Edits to a minibinder against a Leptospira STAS domain-containing protein

The target is a STAS domain-containing protein from Leptospira.

Target sequence: MNPIQRYERFEIKRNRQSTEVTPLISSFDEVTLDELKSVLALLFYQSNLHVKINLHEIKVLPLPAAMKLISFAFDLRLKNRTLVISGASVSLKKLIQFYRMDKVILVLS

Starting binder sequence: MSRAGLWFLEVLRDALKEGLEGIRDFIRMLRENGVLAEEAIEYLREAFKALGADPDDVAEVARAFRDAMADDSPENVRRLAEAAKKALKNQ

The two are predicted to dock like this:
């Protein structure tokens, strides 16, 4: 088993009930957003596990990244899967609540 | 159809329910987090287009939104709130 898949800007780790993706950068530029799209597609089609995204390195969540995560959460829900956010700072949690992301994404404290 | 655009429009609609203070807080949150006015406007255009809103009303929302993002004065906030309400009336 290879629990970690390699992307330049993301670390992927698989465990029993979920796959955890961790952005290795602090913000999402255009290239990182393109790589995010590929990573989310991989996580969607390669397993039926829940998905956790660990945002502990992220300081800025631009609007396109937030919208991609919302869309992904809806796609997962159609398959009885959940998107979980962990590691978000207090200020990032405020932004997450502002976008109403917490209505479709499980945000851990 | 952009689900993301409709989702973002729902955030704006929720802000409208809280009056002018809600719109001001909405704009300030976007500004404080570095959201580009043109990014947000494109999501709103997609959403309003999907809802069949009057194109002239949508153009006014875009102008008012851009002005409020540049300067969140009470007048600019009021103008955005009124423009958004008008564009939503044909729901």
């Amino acid at each position: 088993m290879n629990p970690i898949q390699r992307y330049e800007r993301f670390e992927i780790k698989r465990n029993r009930q979920s796959t955890e993706v961790t952005p290795l950068i602090s913000s999402f530029d255009e290239v990182t957003l393109d790589e995010l799209k590929s990573v989310l597609a991989l996580l969607f089609y390669q397993s039926n596990l829940h998905v956790k995204i660990n945002l502990h390195e992220i300081k800025v969540l631009p609007l396109p990244a937030a919208m991609k995560l919302i869309s992904f959460a809806f796609d997962l829900r159609l398959k009885n899967r959940t998107l979980v956010i962990s590691g978000a700072s207090v200020s990032l949690k405020k932004l997450i609540q502002f976008y109403r992301m917490d209505k479709v994404i499980l945000v851990l404290s | 159809m952009s689900r993301a655009g409709l989702w973002f429009l729902e955030v704006l609609r929720d802000a409208l329910k809280e009056g002018l203070e809600g719109i001001r807080d909405f704009i300030r949150m976007l500004r404080e987090n570095g959201v580009l006015a043109e990014e947000a406007i494109e999501y709103l255009r997609e959403a309003f287009k999907a809802l069949g809103a009057d194109p002239d009303d949508v153009a006014e929302v875009a102008r008012a939104f851009r002005d409020a993002m540049a300067d969140d004065s009470p007048e600019n906030v009021r103008r955005l709130a009124e423009a958004a309400k008008k564009a939503l009336k044909n729901q």

All structures and binding outcomes described here are predicted by computation, and none has been measured.

The first mutant carries the binder edit F8W and scores far below its parent, the starting design. In the parent, F8 sits on helix 1 and rests against target L63. With tryptophan there, the binder cannot be placed on the target with confidence, so there are no new contacts to examine. The larger double ring may not fit the space that phenylalanine occupies. The edit is dropped.

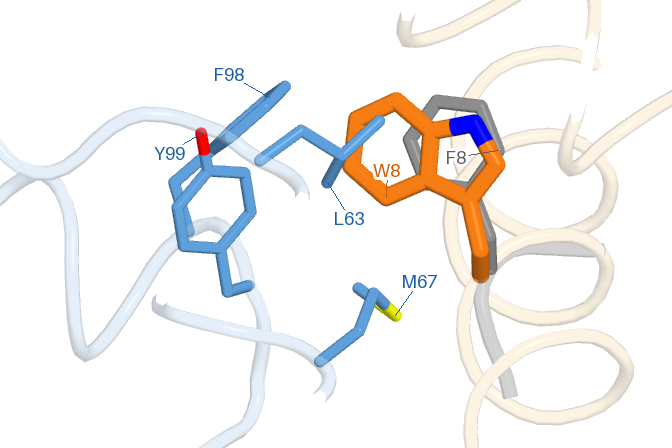
Close-up of F8W with target L63, M67, F98 and Y99, showing the old side chain in gray, the new one in orange and the target residues in blue. Each close-up shows one of several predicted models, with close polar atoms joined by dashes; some don't hold up in repeat predictions, and the text doesn't count them.

F26V, on binder helix 2, is strongly disfavored by the calculation. The parent's F26 lies against target F98, an aromatic pairing, whereas the mutant has no reliably predicted binding mode. Valine is still hydrophobic but much shorter, and it probably cannot reach far enough to cover the target ring. F26 stays.

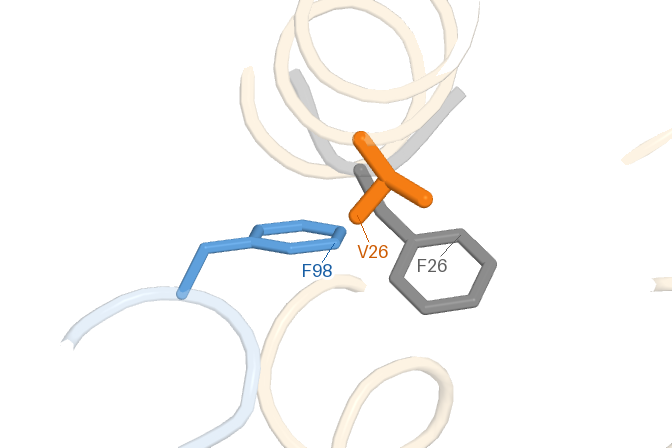
Close-up of F26V with target F98.

The mutant F48L scores about level with the parent. Position 48 lies on binder helix 3, and neither phenylalanine nor leucine makes a persistent contact with the target. Exchanging one hydrophobic residue for another appears to be tolerated here, but it brings no gain and is not kept.

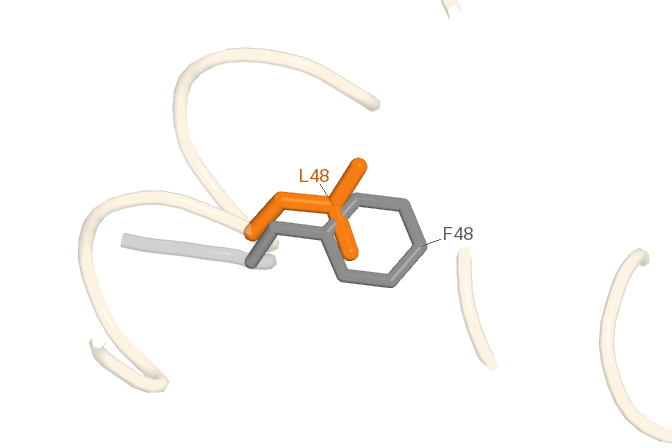
Close-up of F48L, with no target residue near enough to be drawn.

For Y43W, also on helix 3, the predicted effect is large and negative. Binder Y43 leans on target L63 and M67, and its replacement leaves the arrangement of the complex uncertain. Tryptophan is chemically compatible with those nonpolar side chains, so its bulk or shape is the likelier problem. The parent is unchanged.

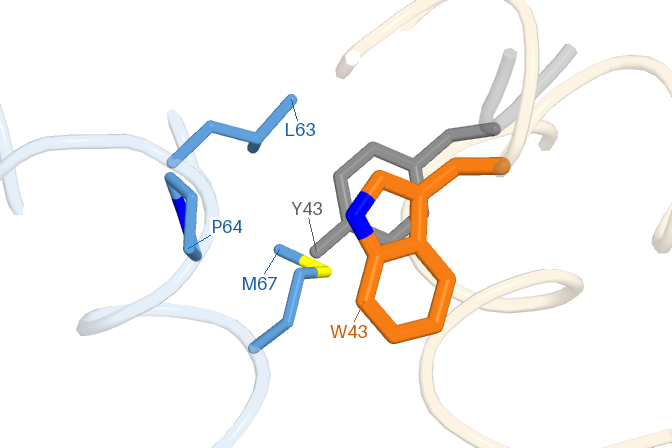
Close-up of Y43W with target L63, P64 and M67.

D14E+Y43K underperforms the parent in silico by a wide margin. Before the edits, D14 on binder helix 1 forms a salt bridge with target R100, and binder Y43 covers target L63 and M67. Afterward, no dependable interface is predicted. Glutamate keeps the negative charge but holds it farther out, while lysine brings a charge to a hydrophobic patch. Either could be responsible, and both are discarded.

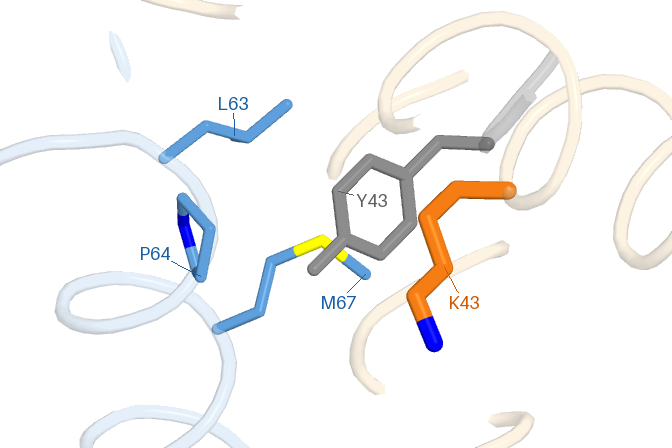
Close-up of Y43K with target L63, P64 and M67.

The helix 2 mutant F26E+M29L is computed to be highly unfavorable. Binder F26 and M29 both touch target F98 in the parent, and M29 also reaches target L95. The mutant's position on the target is unresolved. A carboxylate beside the nonpolar target ring is a plausible cause, although the shorter, branched leucine may also fit less well than methionine. The effects cannot be separated, and neither edit is retained.

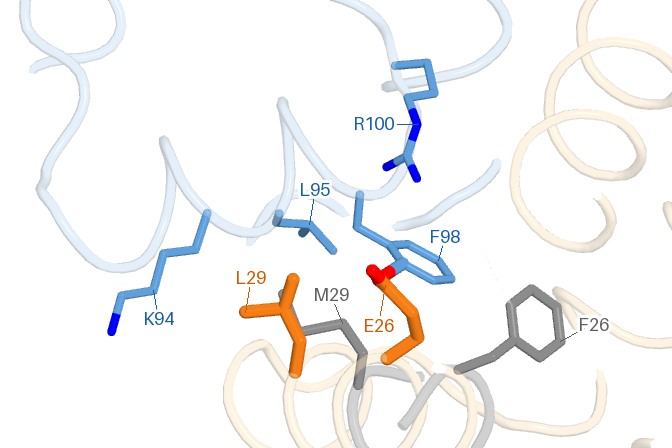
Close-up of F26E+M29L with target K94, L95, F98 and R100.

L30F scores far below the parent. L30 is another helix 2 residue that meets target F98, and phenylalanine in its place yields no trustworthy model of the complex. Since binder F26 and M29 already gather around the same target side chain, an additional ring may crowd the cluster. Leucine remains.

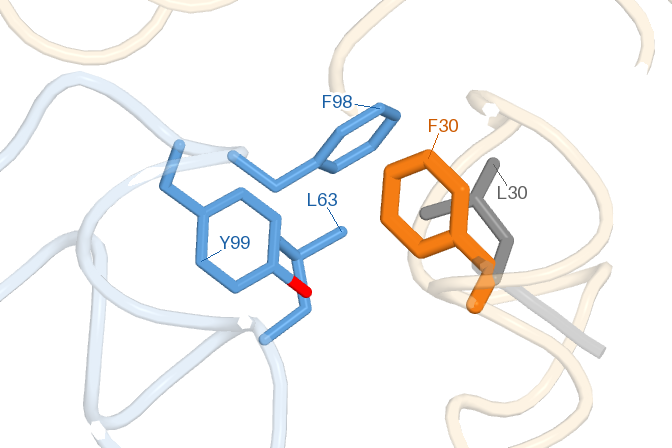
Close-up of L30F with target L63, F98 and Y99.

The calculation strongly disfavors A4I+W7Y, a pair of edits on helix 1. In the parent, binder A4 touches target M67. Binder W7 spreads over target I70, F74, R100, K103 and V104 and forms a hydrogen bond to the backbone of target Y99. The mutant is not docked with any certainty. Isoleucine may be too large for the alanine site, or tyrosine may fit the tryptophan site poorly, and this pair does not distinguish the two. Both edits are set aside.

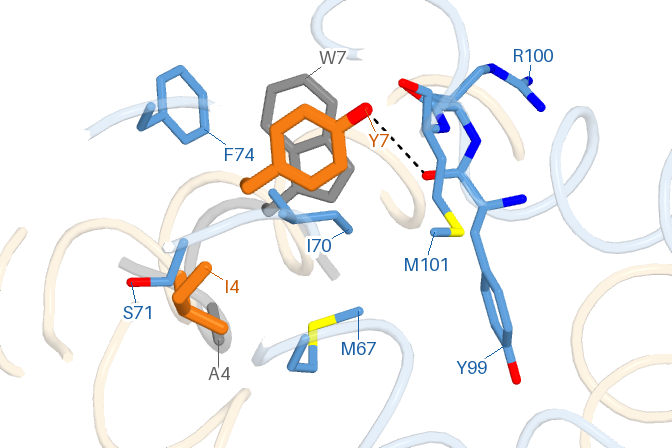
Close-up of A4I+W7Y with target M67, I70, S71, F74, Y99, R100 and M101.

F8L has a large negative predicted effect. The parent's contact between binder F8 and target L63 gives way to a complex too uncertain to interpret. With both a larger and a smaller hydrophobic residue faring badly, position 8 seems to depend on the particular size and flat shape of phenylalanine, which is retained.

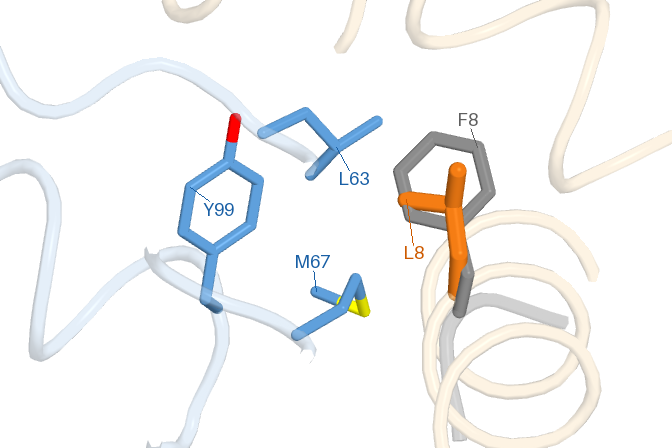
Close-up of F8L with target L63, M67 and Y99.

W7V scores far above the parent. Valine keeps the contacts with target I70, F74 and R100, but gives up those with K103 and V104 and the hydrogen bond to the Y99 backbone. Nearby, binder A4 gains a contact with target I70, and binder F8 gains one with target M67. This suggests that the compact side chain lets helix 1 settle more closely onto the hydrophobic surface, and that tryptophan's extensive contacts did not amount to a good fit. The W7V mutant becomes the parent.

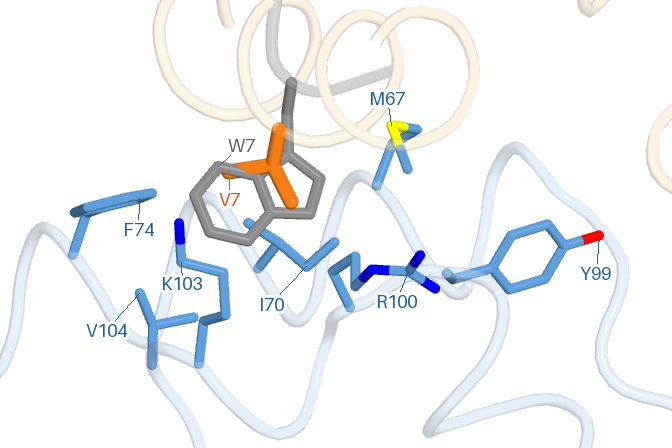
Close-up of W7V with target M67, I70, F74, Y99, R100, K103 and V104.

On this parent, Y43H is computed to be very unfavorable. Binder Y43 now lies against target L63, P64 and M67, while the histidine mutant has no well-defined placement. Histidine keeps a ring but is smaller and more polar, which probably makes it a poor partner for this nonpolar patch. The edit is not carried forward.

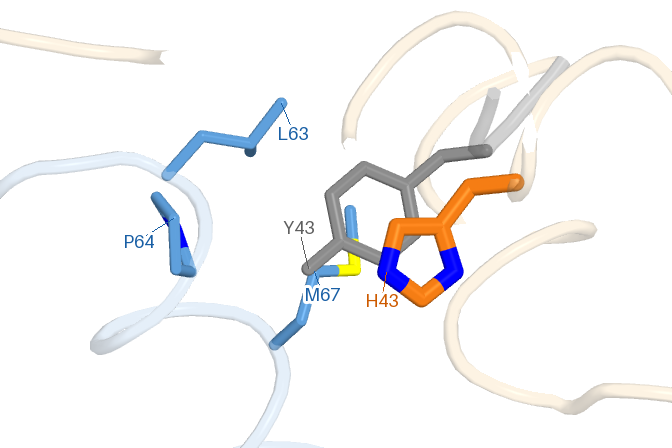
Close-up of Y43H with target L63, P64 and M67.

M29H falls far below the parent in silico. Binder M29 touches target L95 and F98, whereas H29 retains only the F98 contact. The lost contact may contribute, but it is a small change to account for so large a drop. Putting a rigid, polar ring in place of a flexible, nonpolar chain beside target F98 may carry a cost of its own. Methionine is kept.

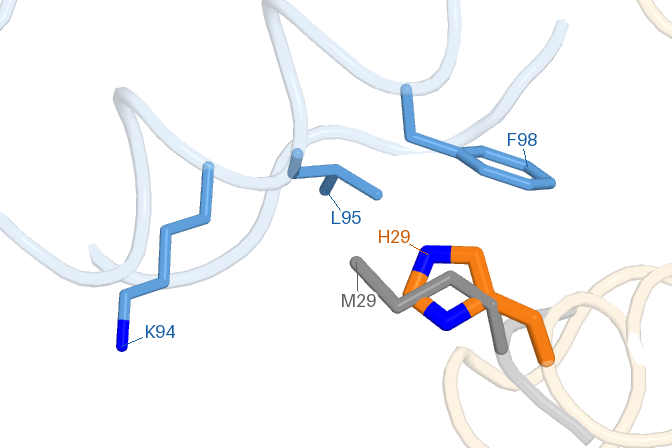
Close-up of M29H with target K94, L95 and F98.

The predicted effect of E60R is roughly neutral. This position is on binder helix 4, and neither side chain engages the target consistently. Even a charge reversal appears to matter little at this site outside the interface, and the parent stands.

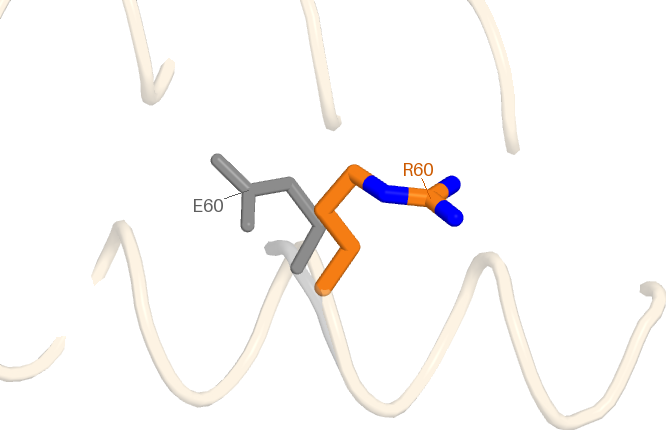
Close-up of E60R, with no target residue within drawing distance.

Y43I is favored by the calculation. Isoleucine holds on to target L63 and M67 while giving up tyrosine's contact with P64. Set beside the tryptophan and histidine mutants, and the less conclusive lysine pair, this suggests that the patch prefers a compact aliphatic partner, with both size and hydrophobicity playing a part. Y43I joins W7V in the parent.

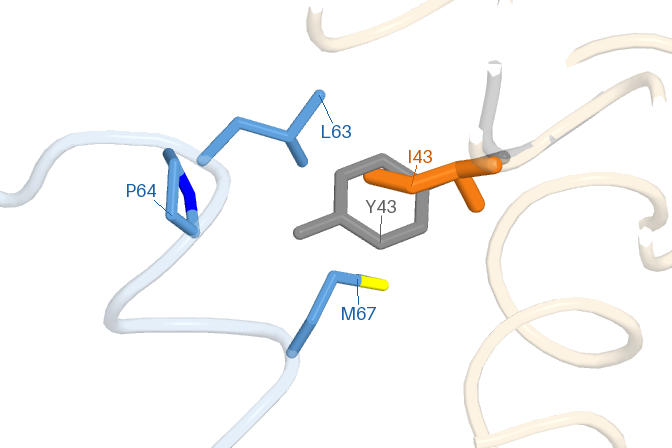
Close-up of Y43I with target L63, P64 and M67.

M1D+F8L scores below the parent. At the binder's N-terminus, M1 touches target M67, whereas D1 sits against target S71 and forms a hydrogen bond with it. Binder R3 gains a salt bridge with target D75, and binder A4 loses a contact with target S71. On helix 1, F8 spans target L63, M67 and Y99, but L8 reaches only M67. Because F8L alone is strongly disfavored in the starting design, this reduced packing is the likelier cause of the decline. The mutant is not adopted.

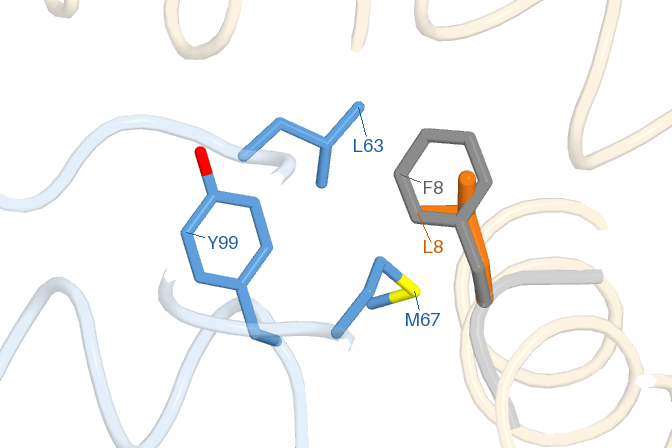
Close-up of F8L with target L63, M67 and Y99.

M1D+A15K outperforms the parent in silico. Binder D1 again trades the contact with target M67 for a hydrogen bond to target S71, and the salt bridge between binder R3 and target D75 reappears. On helix 1, A15 has no lasting contact with the target, but K15 lies against target F98, presumably through the hydrocarbon part of its side chain. The new polar contacts occur in both mutants carrying M1D and so probably follow from it. Neither edit is tested alone, however, so the improvement belongs to the pair, and both are kept.

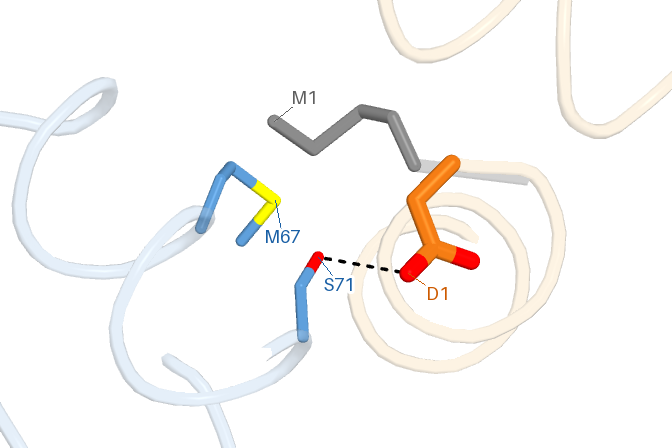
Close-up of M1D with target M67 and S71.

The best design overall is M1D+W7V+A15K+Y43I. It scores far above the starting design, and its interface is predicted with confidence.

Final binder sequence: DSRAGLVFLEVLRDKLKEGLEGIRDFIRMLRENGVLAEEAIEILREAFKALGADPDDVAEVARAFRDAMADDSPENVRRLAEAAKKALKNQ

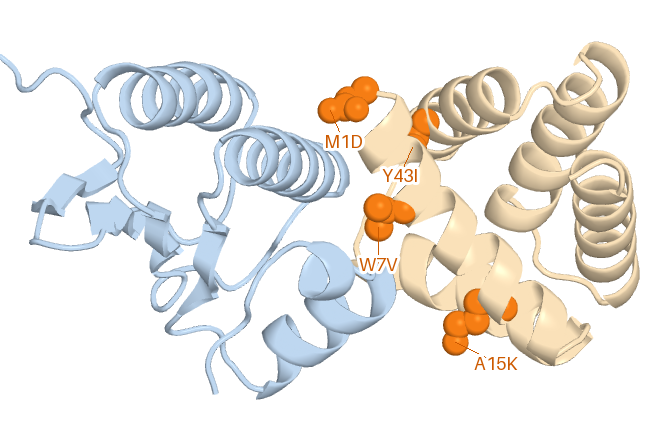
The whole final complex, with the target in pale blue, the binder in pale orange and the side chains that differ from the starting design as orange spheres.

Against this target, the predictions favor closely sized hydrophobic side chains with polar contacts alongside them. Binder helix 1 carries much of the interface. A4 meets target I70, a compact valine at position 7 meets target I70, F74 and R100, and phenylalanine at position 8 bridges target L63, M67 and Y99. Target F98 is surrounded by binder V11, F26, M29 and L30, and the favored helix 2 arrangement is an aromatic ring at 26, a flexible nonpolar chain at 29 and leucine at 30. On helix 3, an aliphatic isoleucine at position 43 suits target L63 and M67 best among the residues tried. Binder N33, V35 and E39 touch target L95, L63 and P64, respectively, but their preferences, like that of V11, are untested.

The favored design also pairs binder D1 with target S71, binder R3 with target D75 and binder D14 with target R100, and lays binder K15 against target F98, although the separate worth of these contacts is unknown. The predictions argue against tryptophan at binder positions 7, 8 and 43, against shrinking F8 or F26, against enlarging L30, and against histidine at 29 or 43. Charged residues at 26 and 43 also look unfavorable, though that evidence comes only from paired edits.